# An antibody Fv against a Fodinibius heavy-metal-associated domain

The binder covers a patch of loops, edged by helices and a strand, on a heavy-metal-associated domain-containing protein from Fodinibius.

Target: MQQSMKEKNIISENLKVLVFSSDINTRIKANRTKKELMALDGVYRADVDLDDPDKVLRIECHPQYEAALIEEKMTKLGFRSDRLI

Starting antibody: VH: EVQLQESGPSLVKPSQTLSLTCSVTGDSVGRQFWSWIRKFPGNKLEYMGYILPDGDTNYHPSLKSRISITRDTSKNQYYLQLNSVTTEDTATYYCARYYEDYWGQGTSVTVSS VL: DIVLTQSPATLSVTPGDSVSLSCRASQSVSNALHWYQQKSHESPRLLIKYATELVSGIPSRFSGSGSGTDFTLSINSVETEDFGMYFCQQSYMKPSTFGGGTKLEIK

All structures and outcomes here come from computation, with no experimental measurement. Binder residues are marked HC (heavy chain) or LC (light chain) and numbered sequentially along each chain; unmarked residues are the target's. Each design is built on and compared with the current lead, initially the starting antibody.

## CDR-L3 and CDR-H2

HC L52 rests against Y44, while LC Y92 lies on L40 and L69 and forms a backbone hydrogen bond with D41. How would HC L52N with LC Y92D change the interaction?

Result: It is predicted to weaken it greatly. The model cannot place this binder reliably, so its contacts are unknown. Losing two hydrophobic contacts may be the cause.

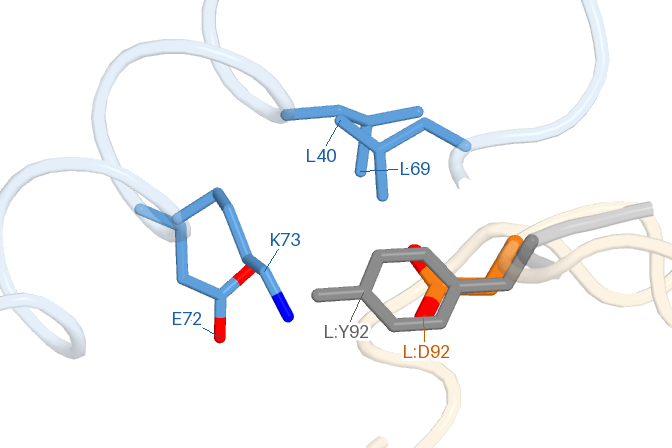
LC Y92D beside L40, L69, E72 and K73, with the old side chain gray, the new one orange and target residues blue. Only one of the repeated predictions is pictured each time, with dashes for its possible hydrogen bonds; a bond that most other predictions lack is treated as absent in the text.

LC S91 only grazes D41. With LC S91G, does binding drop?

Result: No, predicted binding climbs, and this becomes the current lead. Glycine also just grazes D41, so the contacts do not explain the gain.

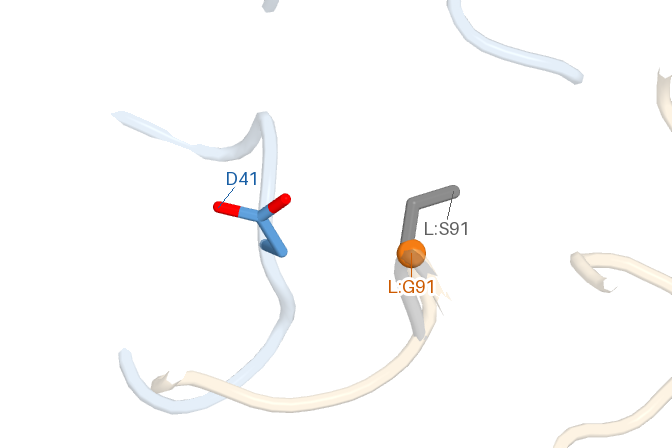
LC S91G near D41.

LC G91 hardly reaches D41, and LC M93 sits against A39 and L40. Would LC G91K with LC M93L outcompete the current lead?

Result: Yes, the model suggests it would, and both mutations are kept. LC K91 forms a salt bridge with D41, LC L93 retains methionine's contacts, and HC Y98 gains a hydrogen bond to the G42 backbone. Charge pairing probably helps, though neither mutation is tested alone.

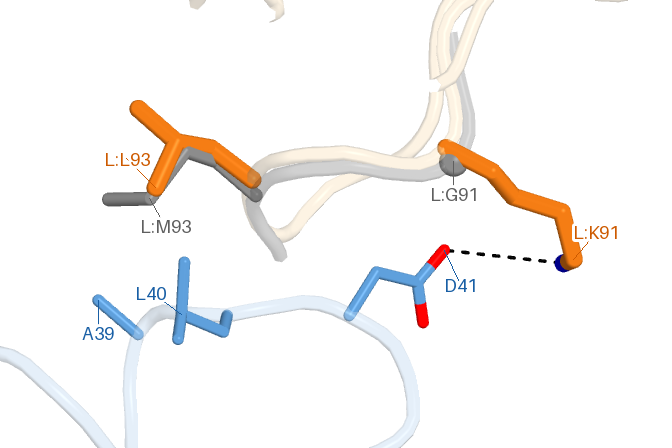
LC G91K and LC M93L with A39, L40 and D41.

LC Y92 covers L40 and L69. LC K94 touches L40 and D41 and hydrogen-bonds to the backbone of M38, A39 and V43. Suppose LC Y92M and LC K94M were present: would this be a poorer binder?

Result: Yes, a far poorer one by prediction. LC M92 misses L69, and LC M94 loses the M38 and V43 bonds and the L40 contact. Main-chain bonds survive, but methionine cannot replace lysine's hydrogen-bond donor, a likely part of the cost.

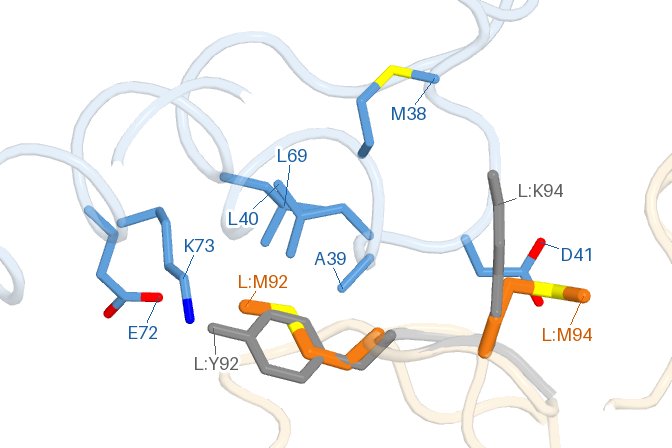
LC Y92M and LC K94M with M38 to D41, L69, E72 and K73.

## CDR-H1 and the surrounding loops

HC Q32 has no lasting target contact, and HC Y99 leans on H62 and Q64. Is HC Q32N with HC Y99F an upgrade or a downgrade?

Result: Neither; it is a predicted sideways move, and the current lead stays. HC N32 brushes H62, and HC F99 keeps only Q64. The tyrosine hydroxyl seems dispensable here.

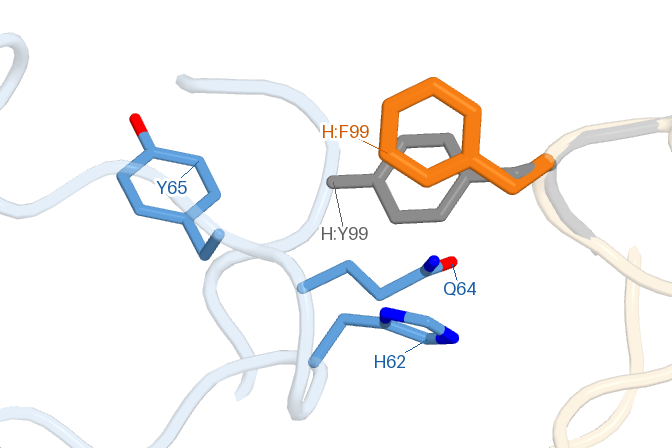
HC Y99F with H62, Q64 and Y65.

HC F33 lies against L15 and H62, while LC K94 bonds to the M38, A39 and V43 backbone. How would HC F33H with LC K94I change the interaction?

Result: It is expected to weaken it. HC H33 trades L15 for packing and a hydrogen bond with Y44. LC I94 nestles against A39, L40 and D41 but drops the M38 and V43 bonds, which the new contacts apparently cannot repay.

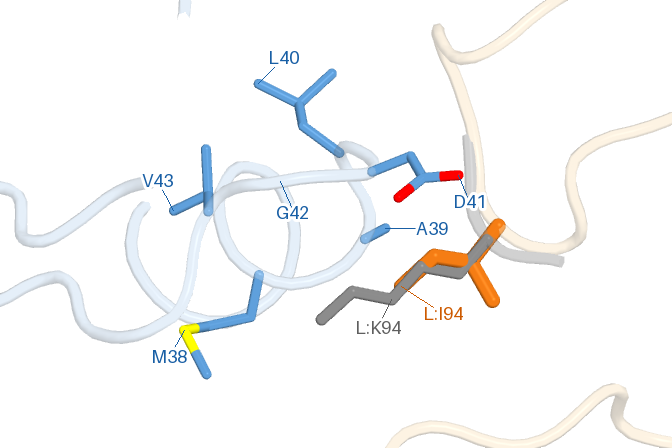
LC K94I beside M38 to V43.

HC R31 skims N14, and LC K91 pairs with D41. With HC R31K and LC K91D, does binding drop?

Result: Yes, computed binding drops sharply. HC K31 settles against N14 and HC Y50 gains a hydrogen bond to D41, but LC D91 replaces the salt bridge with one acid against another. Repulsion is the likely problem.

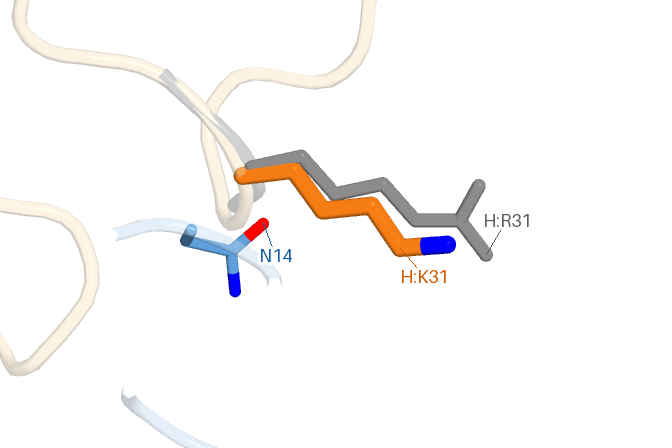
HC R31K next to N14.

LC S30 hydrogen-bonds to E72 on a target helix. Would LC S30H outcompete the current lead?

Result: No, it is predicted to lose. Histidine keeps the bond and adds contact with L69, so the contacts leave this loss unexplained.

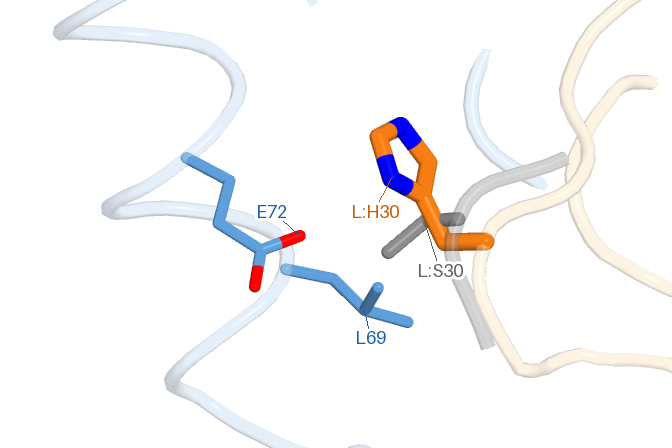
LC S30H with L69 and E72.

## CDR-H3 and its neighbours

HC Y99 meets H62 and Q64, and LC L93 meets A39 and L40. Suppose HC Y99T and LC L93F were present: would this be a poorer binder?

Result: No, it is modelled as about as good, and the current lead stays. HC T99 only skims its partners, LC F93 keeps just L40, and the LC K91 salt bridge disappears. These losses do not explain the even outcome.

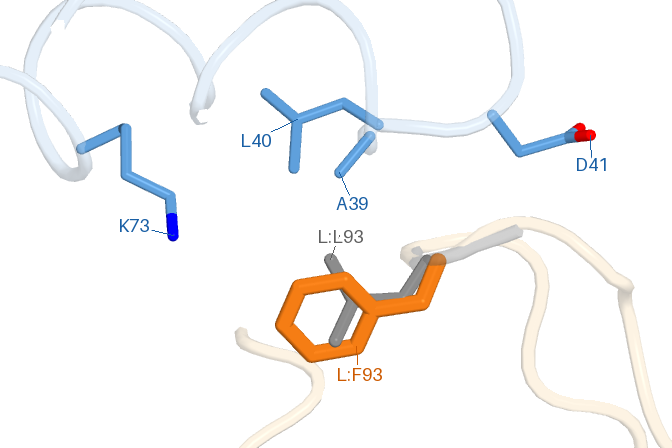
LC L93F with A39, L40, D41 and K73.

HC Y98 hydrogen-bonds to D41 and the G42 backbone and touches H62; HC Y99 touches H62 and Q64. Is HC Y98L with HC Y99L an upgrade or a downgrade?

Result: A predicted downgrade. Both leucines preserve the packing, and HC F33 picks up P63, but HC L98 has no hydroxyl. Its missing hydrogen bonds may account for the decline.

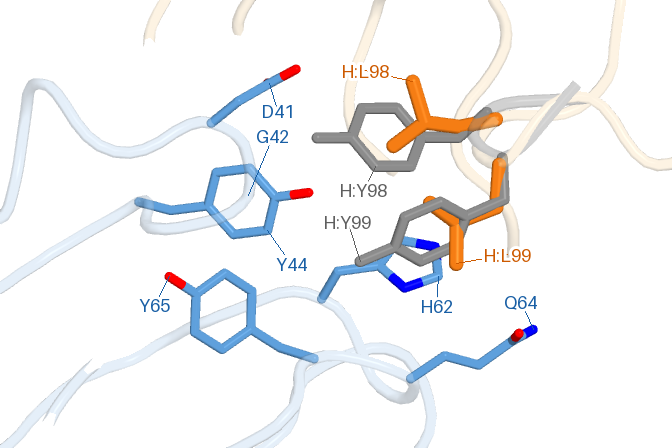
HC Y98L and HC Y99L with D41, G42, Y44, H62, Q64 and Y65.

## Around Y44, E66 and the D41 loop

HC Y50 lightly touches D41 and G42, and HC P53 rests on N14. How would HC Y50T with HC P53T change the interaction?

Result: The model expects it to weaken. HC T50 makes no lasting contact, and HC T53 merely brushes I11, N14 and L15. Looser packing, or losing proline's rigidity, could be responsible.

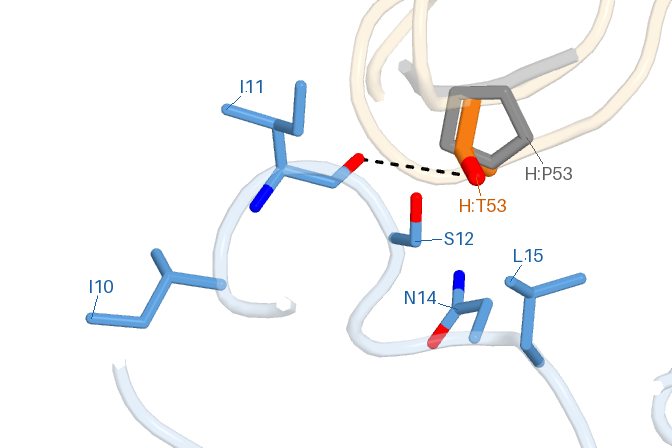
HC P53T with I10, I11, S12, N14 and L15.

HC Y50 grazes D41 and G42, while LC K94 bonds to the M38, A39 and V43 backbone. With HC Y50E and LC K94R, does binding drop?

Result: No, it is predicted to climb, and both mutations join the current lead. HC E50 packs against and hydrogen-bonds to Y44, LC R94 adds a bond to the L40 backbone, and HC F33 reaches P63. Arginine's several donors plausibly suit this loop's carbonyls, though either mutation may drive the gain.

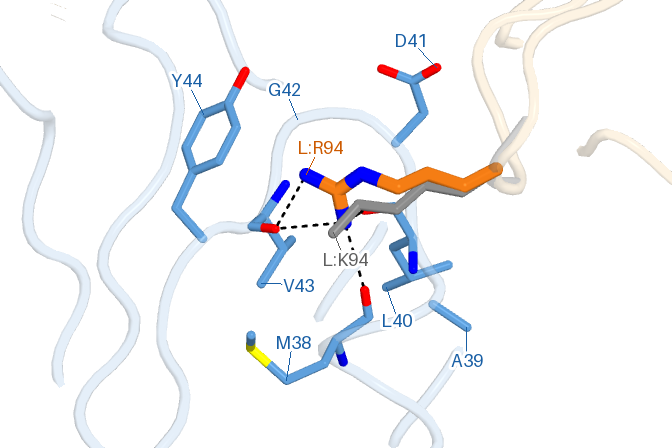
LC K94R beside M38 to Y44.

LC Y50 lies against E66 and bonds to the Q64 backbone; LC S96 scarcely meets D41. Would LC Y50K with LC S96P outcompete the current lead?

Result: Yes, by prediction it would, and both are carried forward. LC K50 keeps tyrosine's contacts and adds a salt bridge with E66, while LC P96 packs against D41. Together these seem to outweigh HC E50 now sitting near the like-charged D41.

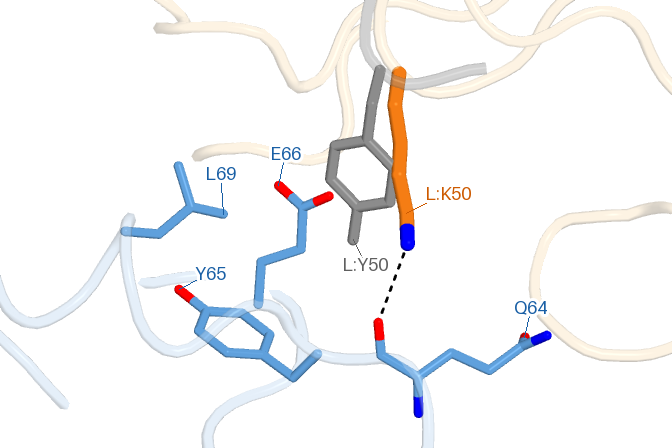
LC Y50K with Q64, Y65, E66 and L69.

HC F33 spans L15, Y44, H62 and P63, and HC E50 bonds to Y44 close to D41. Suppose HC F33A and HC E50Y were present: would this be a poorer binder?

Result: Yes, a much poorer one in the model. HC A33 loses steady contact, and HC Y50 only skirts D41, G42 and Y44. Removing the like charge apparently cannot offset the lost ring and hydrogen bond.

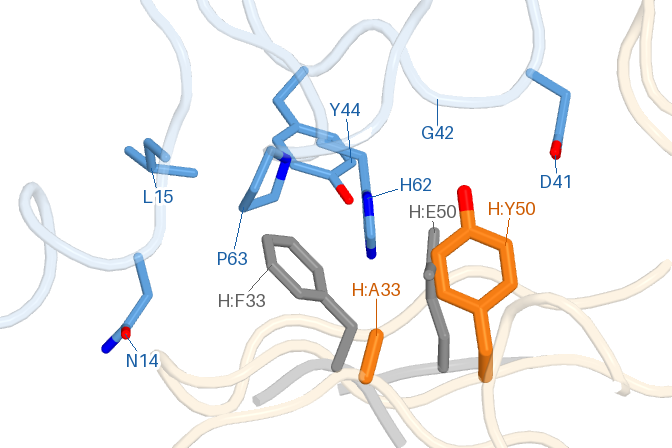
HC F33A and HC E50Y with N14, L15, D41, G42, Y44, H62 and P63.

LC Y92 rests on L40, and LC R94 touches D41 and bonds to the M38, A39, L40 and V43 backbone. Is LC Y92H with LC R94A an upgrade or a downgrade?

Result: A large predicted downgrade. Only their main-chain bonds remain, to D41 and A39 respectively. Although HC E50 no longer crowds D41, the side-chain hold on this loop seems to matter more.

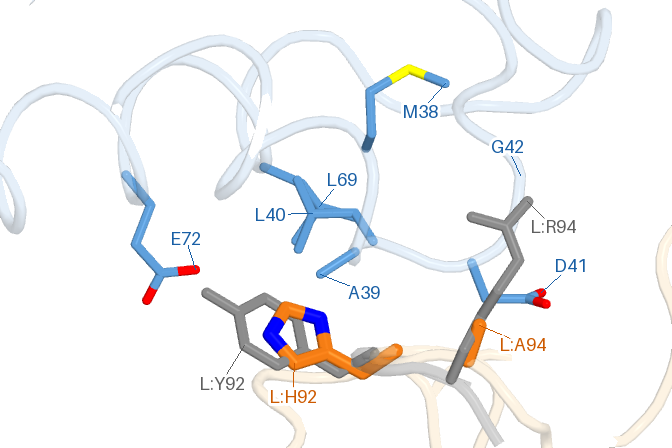
LC Y92H and LC R94A with M38 to G42, L69 and E72.

HC Y99 touches Q64 and bonds to its backbone, while LC R94 bonds along the D41 loop. How would HC Y99F with LC R94W change the interaction?

Result: It would weaken it severely, the model predicts. HC F99 loses its hydrogen bond, LC W94 keeps only the A39 bond, and packing by HC E50 and LC P96 fades. Since HC Y99F was tolerated earlier, the bulky tryptophan is the likelier cause.

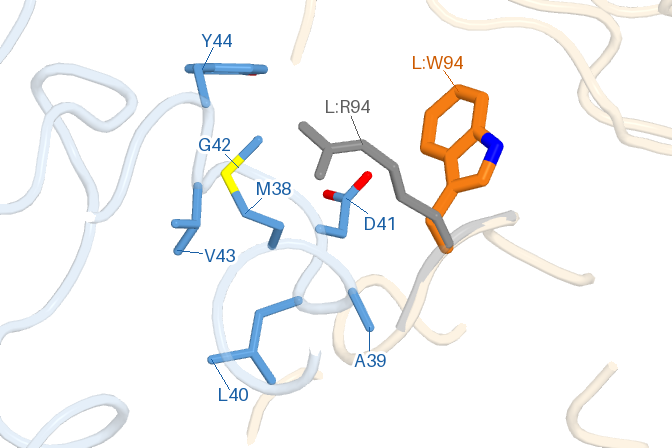
LC R94W beside M38 to Y44.

HC F33 contacts L15, Y44, H62 and P63, and HC Y98 leans on H62. With HC F33A and HC Y98N, does binding drop?

Result: Yes, predicted binding drops. HC A33 retains only Y44, HC N98 grazes Y44 and H62, and HC E50 lets go of Y44. New packing by HC R31, HC P53 and HC Y99 seemingly cannot replace two aromatic rings.

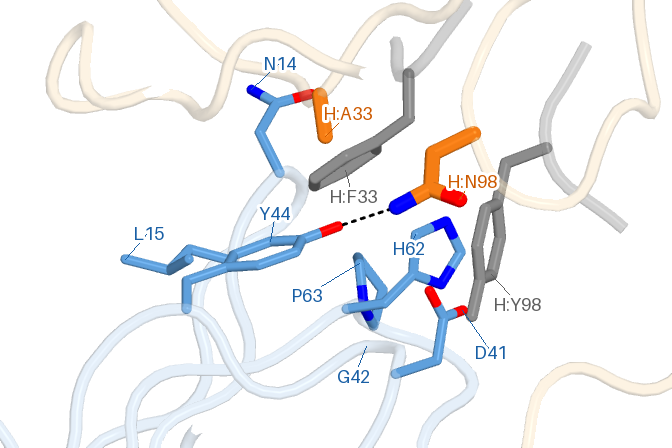
HC F33A and HC Y98N with N14, L15, D41, G42, Y44, H62 and P63.

## What this target wants

The best design overall carries HC Y50E plus LC Y50K, S91K, M93L, K94R and S96P. It is predicted to bind far better than the starting antibody, with a confidently modelled interface.

Final design: VH: EVQLQESGPSLVKPSQTLSLTCSVTGDSVGRQFWSWIRKFPGNKLEYMGEILPDGDTNYHPSLKSRISITRDTSKNQYYLQLNSVTTEDTATYYCARYYEDYWGQGTSVTVSS VL: DIVLTQSPATLSVTPGDSVSLSCRASQSVSNALHWYQQKSHESPRLLIKKATELVSGIPSRFSGSGSGTDFTLSINSVETEDFGMYFCQQKYLRPPTFGGGTKLEIK

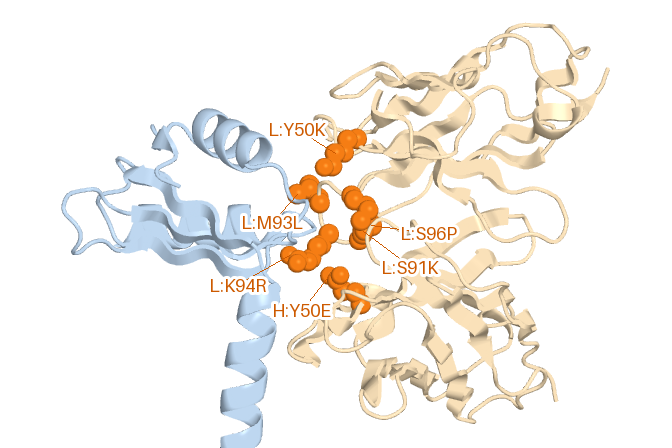
The final complex, with the target pale blue, the binder pale orange and side chains that differ from the start as orange spheres.

The predictions favor a CDR-L3 that holds the loop from M38 to V43: arginine at LC 94 donating hydrogen bonds to the backbone, lysine at LC 91 pairing with D41, and tyrosine at LC 92 against L40, supported by LC L93 and LC P96. Nearby, they favor lysine at LC 50 facing E66 and serine over histidine at LC 30.

On the heavy chain, they favor aromatic rings at HC 33 and HC 98 around H62, with glutamate at HC 50 bonding to Y44. HC 99 appears more tolerant.

They disfavor an acid at LC 91, uncharged replacements at LC 94, and giving up the aromatics at LC 92, HC 33 or HC 98. Most mutations come in pairs, so these individual preferences remain inferences.